# An antibody Fv against a Rhizobium CopG family transcriptional regulator

Target sequence: MLQSLISLDDREINLVTDAVQHWCSENKLDIDSVEGRRAITIAVDLVQTNTAPEQLLAELSQQMNQR

Starting heavy (HC) and light (LC) chains, each numbered sequentially: VH: QVQLVQSGAEVKKPGSSVKVSCKASGGTFSIVIIHWVRQAPGQGLEWMGGIFPRLGVADYNQRFKGRVTITADESTSTAYMELSSLRSEDTAVYYCARADLESEGNGTFAYWGQGTLVTVSS VL: DIVMTQTPLSLSVTPGQPASISCRSSQSPKNPGFSKFFHWYLQKPGQSPQLLIYFISNRFSGVPDRFSGSGSGTDFTLKISRVEAEDVGVYYCMQPGELPTTFGQGTKLEIK

The two are predicted to dock like this:
């Protein structure tokens, strides 16, 4: 978990942090919950595979809702 | 200017716990990783773990196996490292360190606290 | 865990002469995107460590240009083109590319 955050630059850190905080807020979850930590992992992967910033929250939501 | 100021030296008995604080100033706290590194007398540097304050994500060196707890308080820009079940071999200087986000130094320990000597003696 | 091995463990250098310190990692990080995550630190007597070189070859702010870093794969080198008295201390390599973060055992540099 922390290792993935170490690899991010300032812009990527802000993108991940903003997306995860927004998603957790919309879903009324604490960021330190099991789902919050899963959201962090997905957001890091999305940023590192060059997901466009404007698509990041939508893509995160889609992957979090997968069955 | 980024500064990390640590709590003062401590003398502890075996079996007790110690909690060292690290107060950050002069920079962004919440989105930088705060690391803890120790140095036994006359020896090298050993990473203990780190925390990302905004997200509360912490990882630990397995060598310490559940004896270390790292926390952060965004409102005071302060990180804490607690080491439990102290032994004489835990006698060391304990440092906090962080990256410099204004450079390309992510994952670096660009700024270090002054160190906190913890002495464990019978 | 990735083991970082420094050679030599001790150097005694005449002022104005070059110095070279090698660091070898036991393996590359599992994720190749972290292969550049390799840094050098100096701990002067009685002080906290200070960052010298990050991402193999970049000098941190305020570090003199007589310090240079190079390397790839598992083999890395720190060079000092002309050693000065202020360079005395213990040099550590570090990898944060695969947790746990690990340091080399240190190279003590002295002036003779």
């Amino acid at each position: 978990m922390l290792q993935s955050l170490i690899s991010l630059d300032d812009r990527e850190i802000n993108l991940v942090t903003d997306a995860v905080q927004h998603w957790c807020s919309e879903n009324k979850l604490d960021i330190d919950s099991v789902e919050g930590r899963r959201a962090i992992t997905i957001a890091v992967d999305l940023v590192q595979t060059n997901t466009a910033p404007e698509q990041l929250l939508a893509e995160l939501s889609q992957q979090m809702n997968q069955r | 200017q980024v500064q990390l100021v640590q709590s003062g030296a401590e003398v502890k008995k075996p079996g007790s716990s110690v909690k060292v604080s690290c107060k950050a100033s002069g920079g962004t706290f919440s989105i930088v990783i705060i690391h803890w590194v120790r140095q036994a007398p006359g020896q090298g540097l050993e990473w203990m773990g780190g925390i990302f304050p905004r997200l509360g994500v912490a990882d630990y060196n397995q060598r310490f196996k559940g004896r270390v707890t790292i926390t952060a308080d965004e409102s005071t820009s302060t990180a804490y490292m607690e080491l439990s079940s102290l032994r004489s071999e835990d006698t060391a200087v304990y440092y906090c360190a962080r990256a410099d986000l204004e450079s390309e130094g992510n994952g670096t320990f660009a700024y270090w606290g002054q160190g906190t000597l913890v002495t464990v003696s019978s | 865990d990735i083991v970082m091995t420094q050679t030599p463990l001790s150097l005694s250098v005449t002022p104005g002469q070059p110095a070279s310190i090698s660091c070898r990692s036991s393996q590359s990080p599992k994720n190749p995107g972290f292969s550049k995550f390799f840094h050098w630190y100096l701990q002067k007597p009685g002080q906290s460590p200070q960052l010298l070189i990050y991402f193999i070859s970049n000098r941190f702010s305020g570090v003199p240009d007589r310090f240079s870093g190079s390397g790839s794969g598992t083999d890395f080198t720190l060079k000092i083109s002309r050693v000065e008295a202020e360079d005395v201390g213990v040099y550590y390599c570090m990898q944060p590319g695969e947790l746990p973060t690990t340091f080399g055992q240190g190279t003590k540099l002295e002036i003779k």

Every structure and effect here is predicted, and nothing comes from measurement.

## The CDR loops and the target's N-terminal region

Q: HC Gly107 grazes target Ile6, while LC Leu99 rests against target Leu2 and Gln3, its backbone hydrogen-bonding to the latter. Any binding benefit from HC G107D + LC L99K?

A: None. The pair is a large predicted liability, and the mutant cannot be placed reliably on the target. Charges beside hydrophobic residues may be costly, though either change could be responsible.

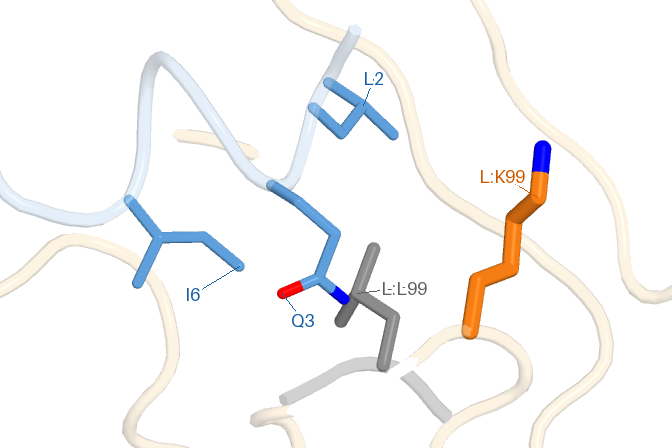
LC L99K near target Leu2, Gln3 and Ile6, with the old side chain gray, the new orange and target residues blue. Each close-up shows one of several predicted models, with close polar atoms joined by dashes; the description keeps to bonds found in a majority of the models.

Q: HC Asp59 touches target Leu2 and hydrogen-bonds to its backbone, and LC Phe37 meets target Ile6 and Ser7. How does HC D59L + LC F37V affect recognition?

A: Predicted recognition suffers badly, and no dependable binding arrangement emerges. Leucine cannot make that hydrogen bond and valine has less reach, so either loss may matter.

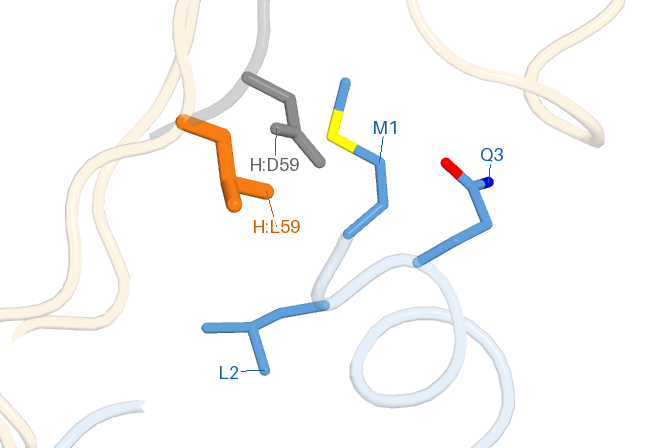
HC D59L beside target Met1, Leu2 and Gln3.

Q: HC Ile31 lies against target Ile13. So, HC I31N: good idea or bad idea?

A: Good idea: predicted affinity rises sharply, making this the best design so far. Asparagine keeps the contact and adds a hydrogen bond to target Asn14. That apparently outweighs losing HC Arg54's packing against target Gln21 and LC Leu99's backbone bond.

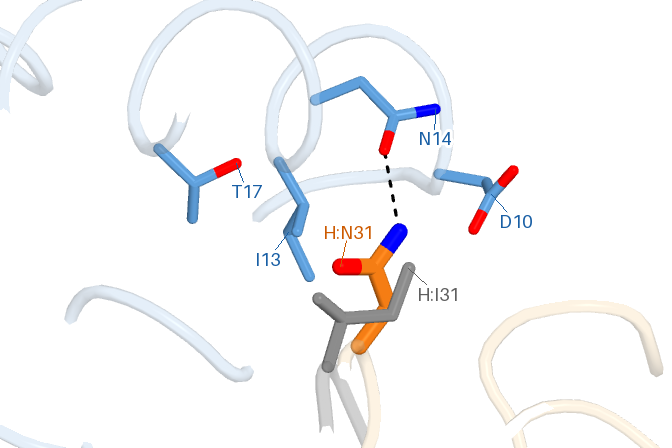
HC I31N among target Asp10, Ile13, Asn14 and Thr17.

Q: LC Phe60 has no lasting target contact, and the LC Gly97 backbone hydrogen-bonds to target Gln3. Any benefit from LC F60A + LC G97S?

A: No predicted benefit, no harm, and neither change is kept. Ala60 stays out of contact and Ser97 preserves the bond, which needs no particular side chain.

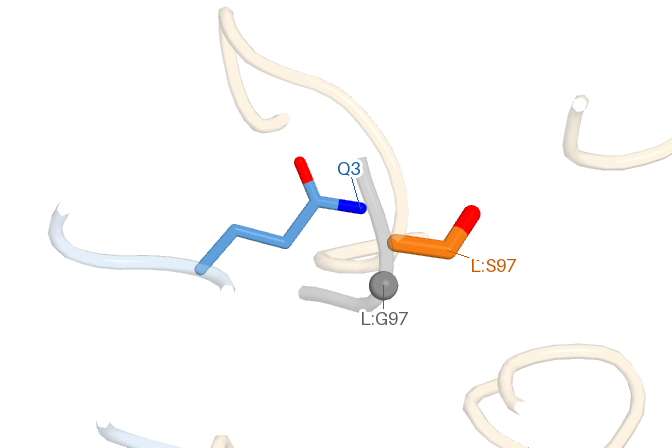
LC G97S beside target Gln3.

Q: HC Val57 contacts target Met1 and Asp32, and LC Phe34 covers target Gln3 and Ser7. What does HC V57A + LC F34E do to recognition?

A: Modelled recognition suffers. Ala57 retains only target Met1, and Glu34 finds no stable partner. Lost packing at either site could explain it.

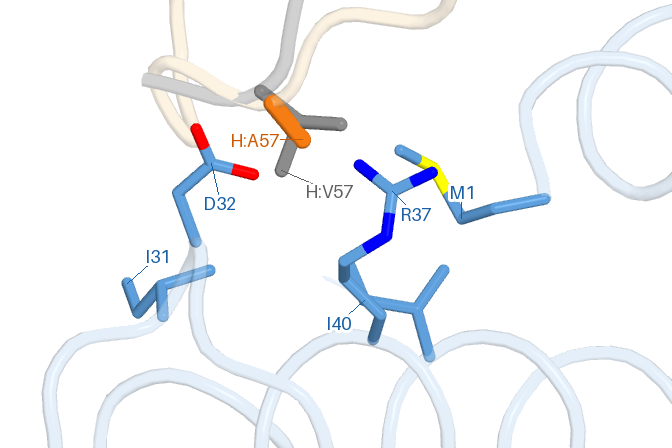
HC V57A with target Met1, Ile31, Asp32, Arg37 and Ile40.

Q: LC Glu98 only brushes target Gln3. Is LC E98N a good idea?

A: Bad idea; predicted binding drops. Asn98 is equally peripheral, and the LC Pro96 backbone even gains a hydrogen bond to target Gln3. The contacts don't explain this one.

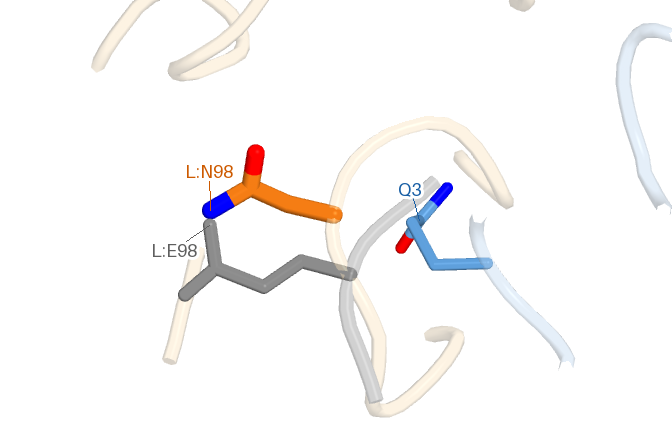
LC E98N next to target Gln3.

## CDR-H2 and the target's Asn14 to Gln21 stretch

Q: HC Ile51 skims target Leu2. HC Arg54 hydrogen-bonds to target Asn14, Thr17 and, through backbone, Gln21, leans on Thr17, and forms a salt bridge with Asp18. Any benefit from HC I51L + HC R54K?

A: None, it's a predicted liability. Leu51 loses touch and Lys54 keeps only the Thr17 packing. Despite new hydrophobic contacts nearby, HC Ala58 and Asp59 lose their bonds to target Arg37. The thinner polar network may be responsible.

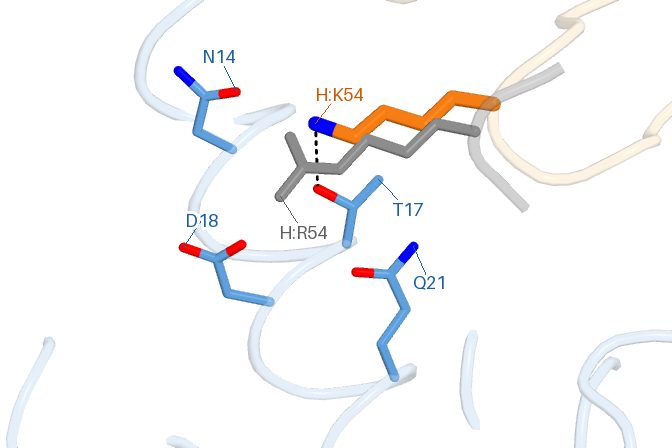
HC R54K facing target Asn14, Thr17, Asp18 and Gln21.

Q: Now change only that arginine, with those same partners. How does HC R54V affect recognition?

A: Predicted recognition suffers. Valine merely rests on target Thr17, and bonds from HC Ala58 and Asp59 disappear. Arginine's long, branched, charged side chain probably serves several polar partners as neither valine nor lysine can.

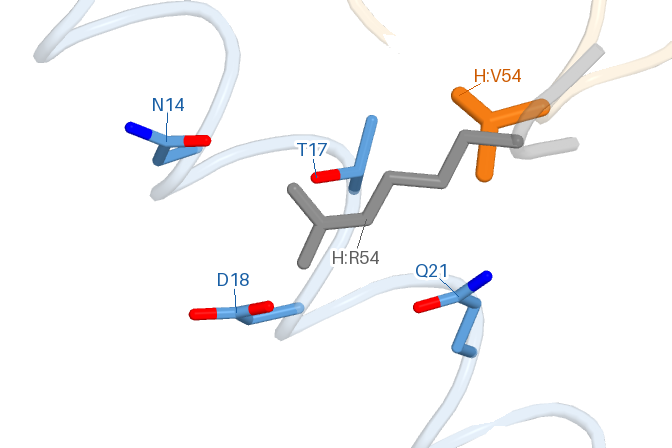
HC R54V facing target Asn14, Thr17, Asp18 and Gln21.

## Around the target's first helix

Q: HC Gly107 hardly reaches target Ile6. HC G107W: good idea or bad?

A: Bad idea; computed binding drops, although tryptophan now contacts target Leu2 and Ile6. Perhaps the loop needs glycine's small size or flexibility, which would also fit the earlier aspartate mutant.

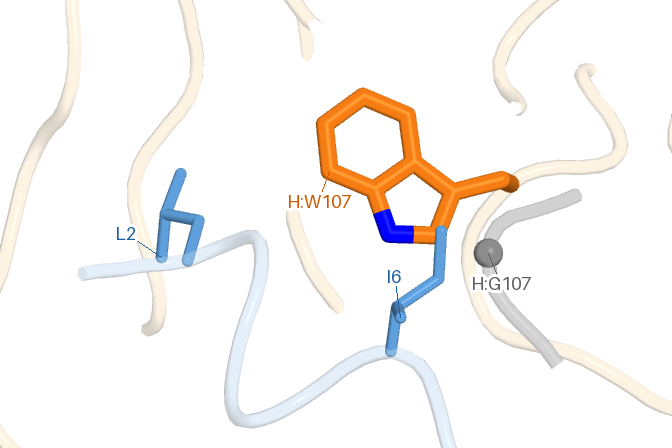
HC G107W beside target Leu2 and Ile6.

Q: LC Phe34 sits against target Gln3 and Ser7. Any benefit from LC F34R?

A: None, binding is predicted to weaken. Arginine touches target Gln3 and bonds to its backbone but leaves Ser7. LC Leu99 gains contacts, while the HC bonds to target Arg37 vanish. Together with the glutamate mutant, this suggests that charge suits the position poorly.

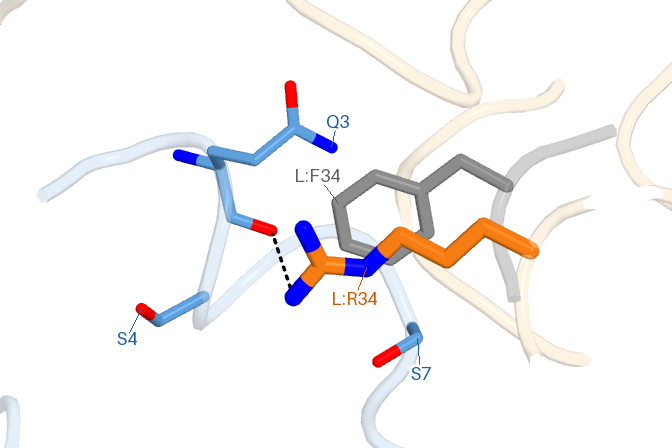
LC F34R near target Gln3, Ser4 and Ser7.

Q: HC Asn106 touches target Ile6 and hydrogen-bonds to the target's Leu8 backbone, while LC Gly97 bonds to target Gln3. What happens to recognition with HC N106L + LC G97L?

A: Predicted recognition looks essentially the same, so neither change is kept. Leu106 meets target Ile6 and Ile13, and Leu97 meets target Gln3, Ile6 and Ser7. The added packing may simply offset the lost hydrogen bonds.

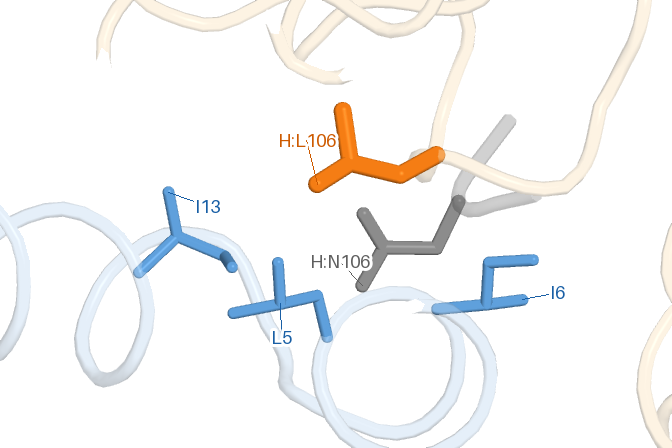
HC N106L near target Leu5, Ile6 and Ile13, with the old binder overlaid on the new pose.

Q: LC Phe34 still covers target Gln3 and Ser7, and LC Gly97 still bonds to that glutamine. LC F34L + LC G97S: good idea or bad?

A: Good idea: predicted affinity rises, and both changes enter the best design so far. Leu34 settles against target Ile6, while Ser97 loses the bond and only grazes target Gln3 and Ile6. Leucine against isoleucine is a plausible hydrophobic match, and serine appeared earlier in a neutral pair, but neither change is tested alone.

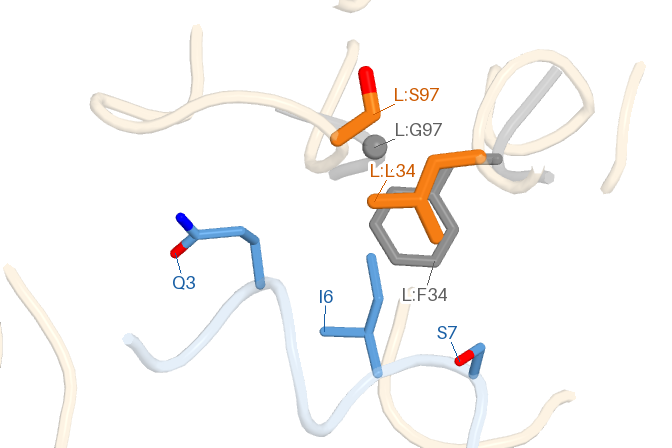
LC F34L + LC G97S with target Gln3, Ile6 and Ser7.

## The wider contact surface

Q: The HC Ala58 backbone hydrogen-bonds to target Arg37. Any benefit from HC A58L?

A: None, it's a large predicted liability. Leucine loses that bond and just brushes target Leu2, while HC Asp59 loses its bonds to target Met1, Leu2 and Arg37. The bulk probably shifts the loop, and extra packing elsewhere doesn't compensate.

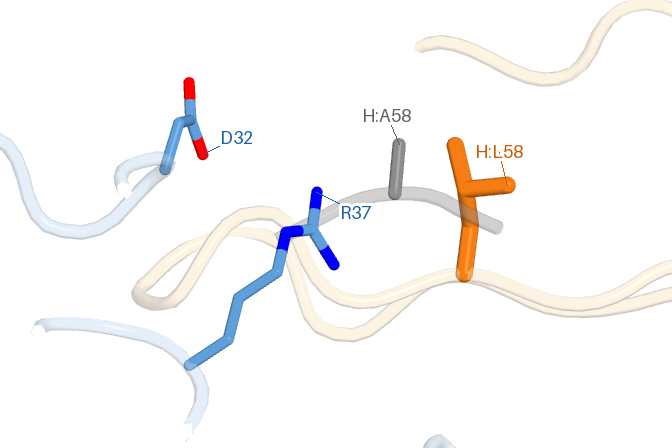
HC A58L near target Asp32 and Arg37.

Q: LC Phe37 now touches target Ile6, and LC Phe60 has no consistent partner. How does LC F37Y + LC F60A affect recognition?

A: Modelled recognition is about the same, and the pair is left behind. Tyr37 contacts target Ile6 and Ser7, while Ala60 remains uninvolved. The retained aromatic ring probably does the same job.

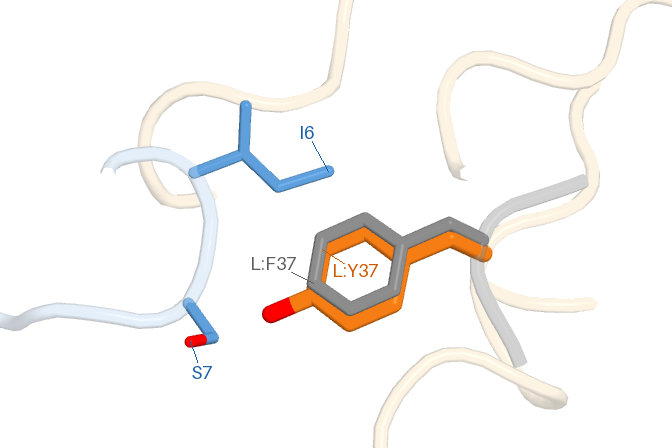
LC F37Y beside target Ile6 and Ser7.

Q: HC Asn31 hydrogen-bonds to target Asp10 and Asn14 and rests on Ile13. Is HC N31R a good idea or a bad one?

A: Neither, really. Predicted binding holds steady, so asparagine stays. Arginine keeps target Ile13 and trades the hydrogen bonds for a salt bridge with Asp10, apparently an even exchange.

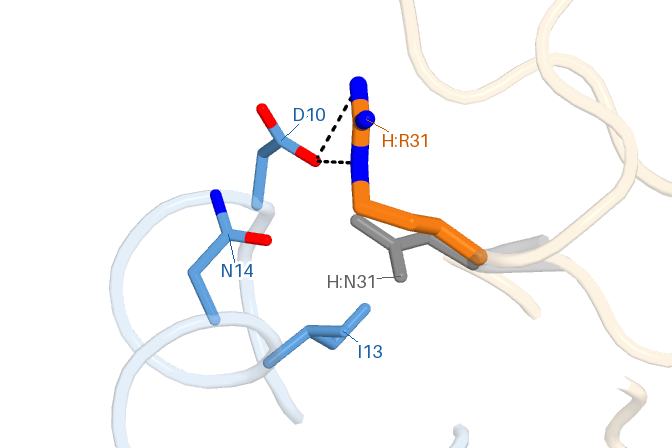
HC N31R with target Asp10, Ile13 and Asn14.

Q: HC Glu102 makes no sustained target contact. Any benefit from HC E102G?

A: Yes, a predicted benefit, and the change is kept. Glycine lightly touches target Leu8, Asp9, Asp10 and Ile13. HC Ser103 gains hydrogen bonds to target Asp10, and HC Leu101 reaches target Leu5. Removing a negative charge near the aspartates likely lets the loop approach, though flexibility may also help.

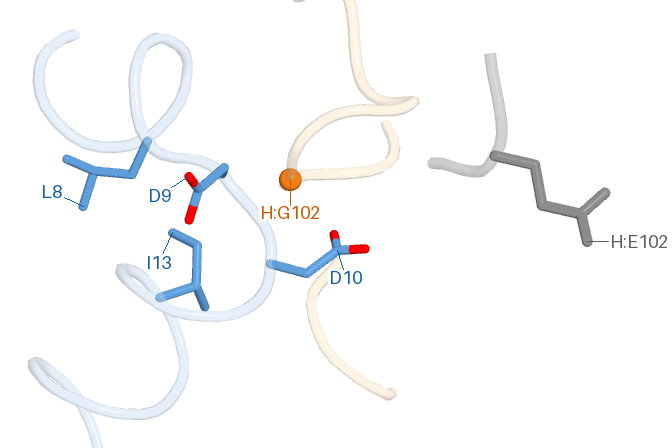
HC E102G near target Leu8, Asp9, Asp10 and Ile13, with the old binder overlaid on the new pose.

## The whole interface

The overall best design carries HC I31N + HC E102G + LC F34L + LC G97S. Its interface is confidently modelled, and it is predicted to bind far better than the start.

Final sequences: VH: QVQLVQSGAEVKKPGSSVKVSCKASGGTFSNVIIHWVRQAPGQGLEWMGGIFPRLGVADYNQRFKGRVTITADESTSTAYMELSSLRSEDTAVYYCARADLGSEGNGTFAYWGQGTLVTVSS VL: DIVMTQTPLSLSVTPGQPASISCRSSQSPKNPGLSKFFHWYLQKPGQSPQLLIYFISNRFSGVPDRFSGSGSGTDFTLKISRVEAEDVGVYYCMQPSELPTTFGQGTKLEIK

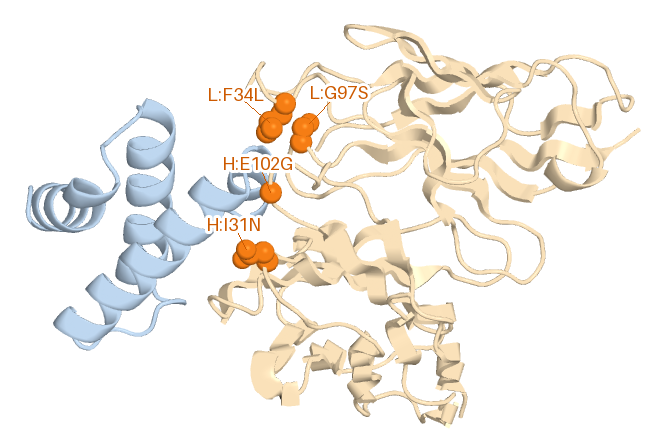
The final complex, with the target pale blue, the binder pale orange and side chains that differ from the start as orange spheres.

The predictions favor polar partners along the target's Asp10 to Gln21 stretch: asparagine or arginine at HC 31, arginine at HC 54, and HC Ser103 with glycine before it. They also favor a small HC Ala58 beside an acidic Asp59, which together hold target Arg37 and the N-terminal backbone.

Hydrophobic side chains carry much of the rest. HC Ile33, Phe52 and Leu101 cover the target's first helix, while HC Leu55 and Val57 meet target Ile31 and Ile40. On the LC, the predictions favor Leu34 paired with Ser97, an aromatic ring at 37, and keeping Leu99.

They disfavor charge at LC 34, bulk at HC 58 or 107, glutamate at HC 102 and, for unclear reasons, asparagine at LC 98. Extra packing brings no predicted gain in these mutants when it costs CDR-H2 its polar bonds.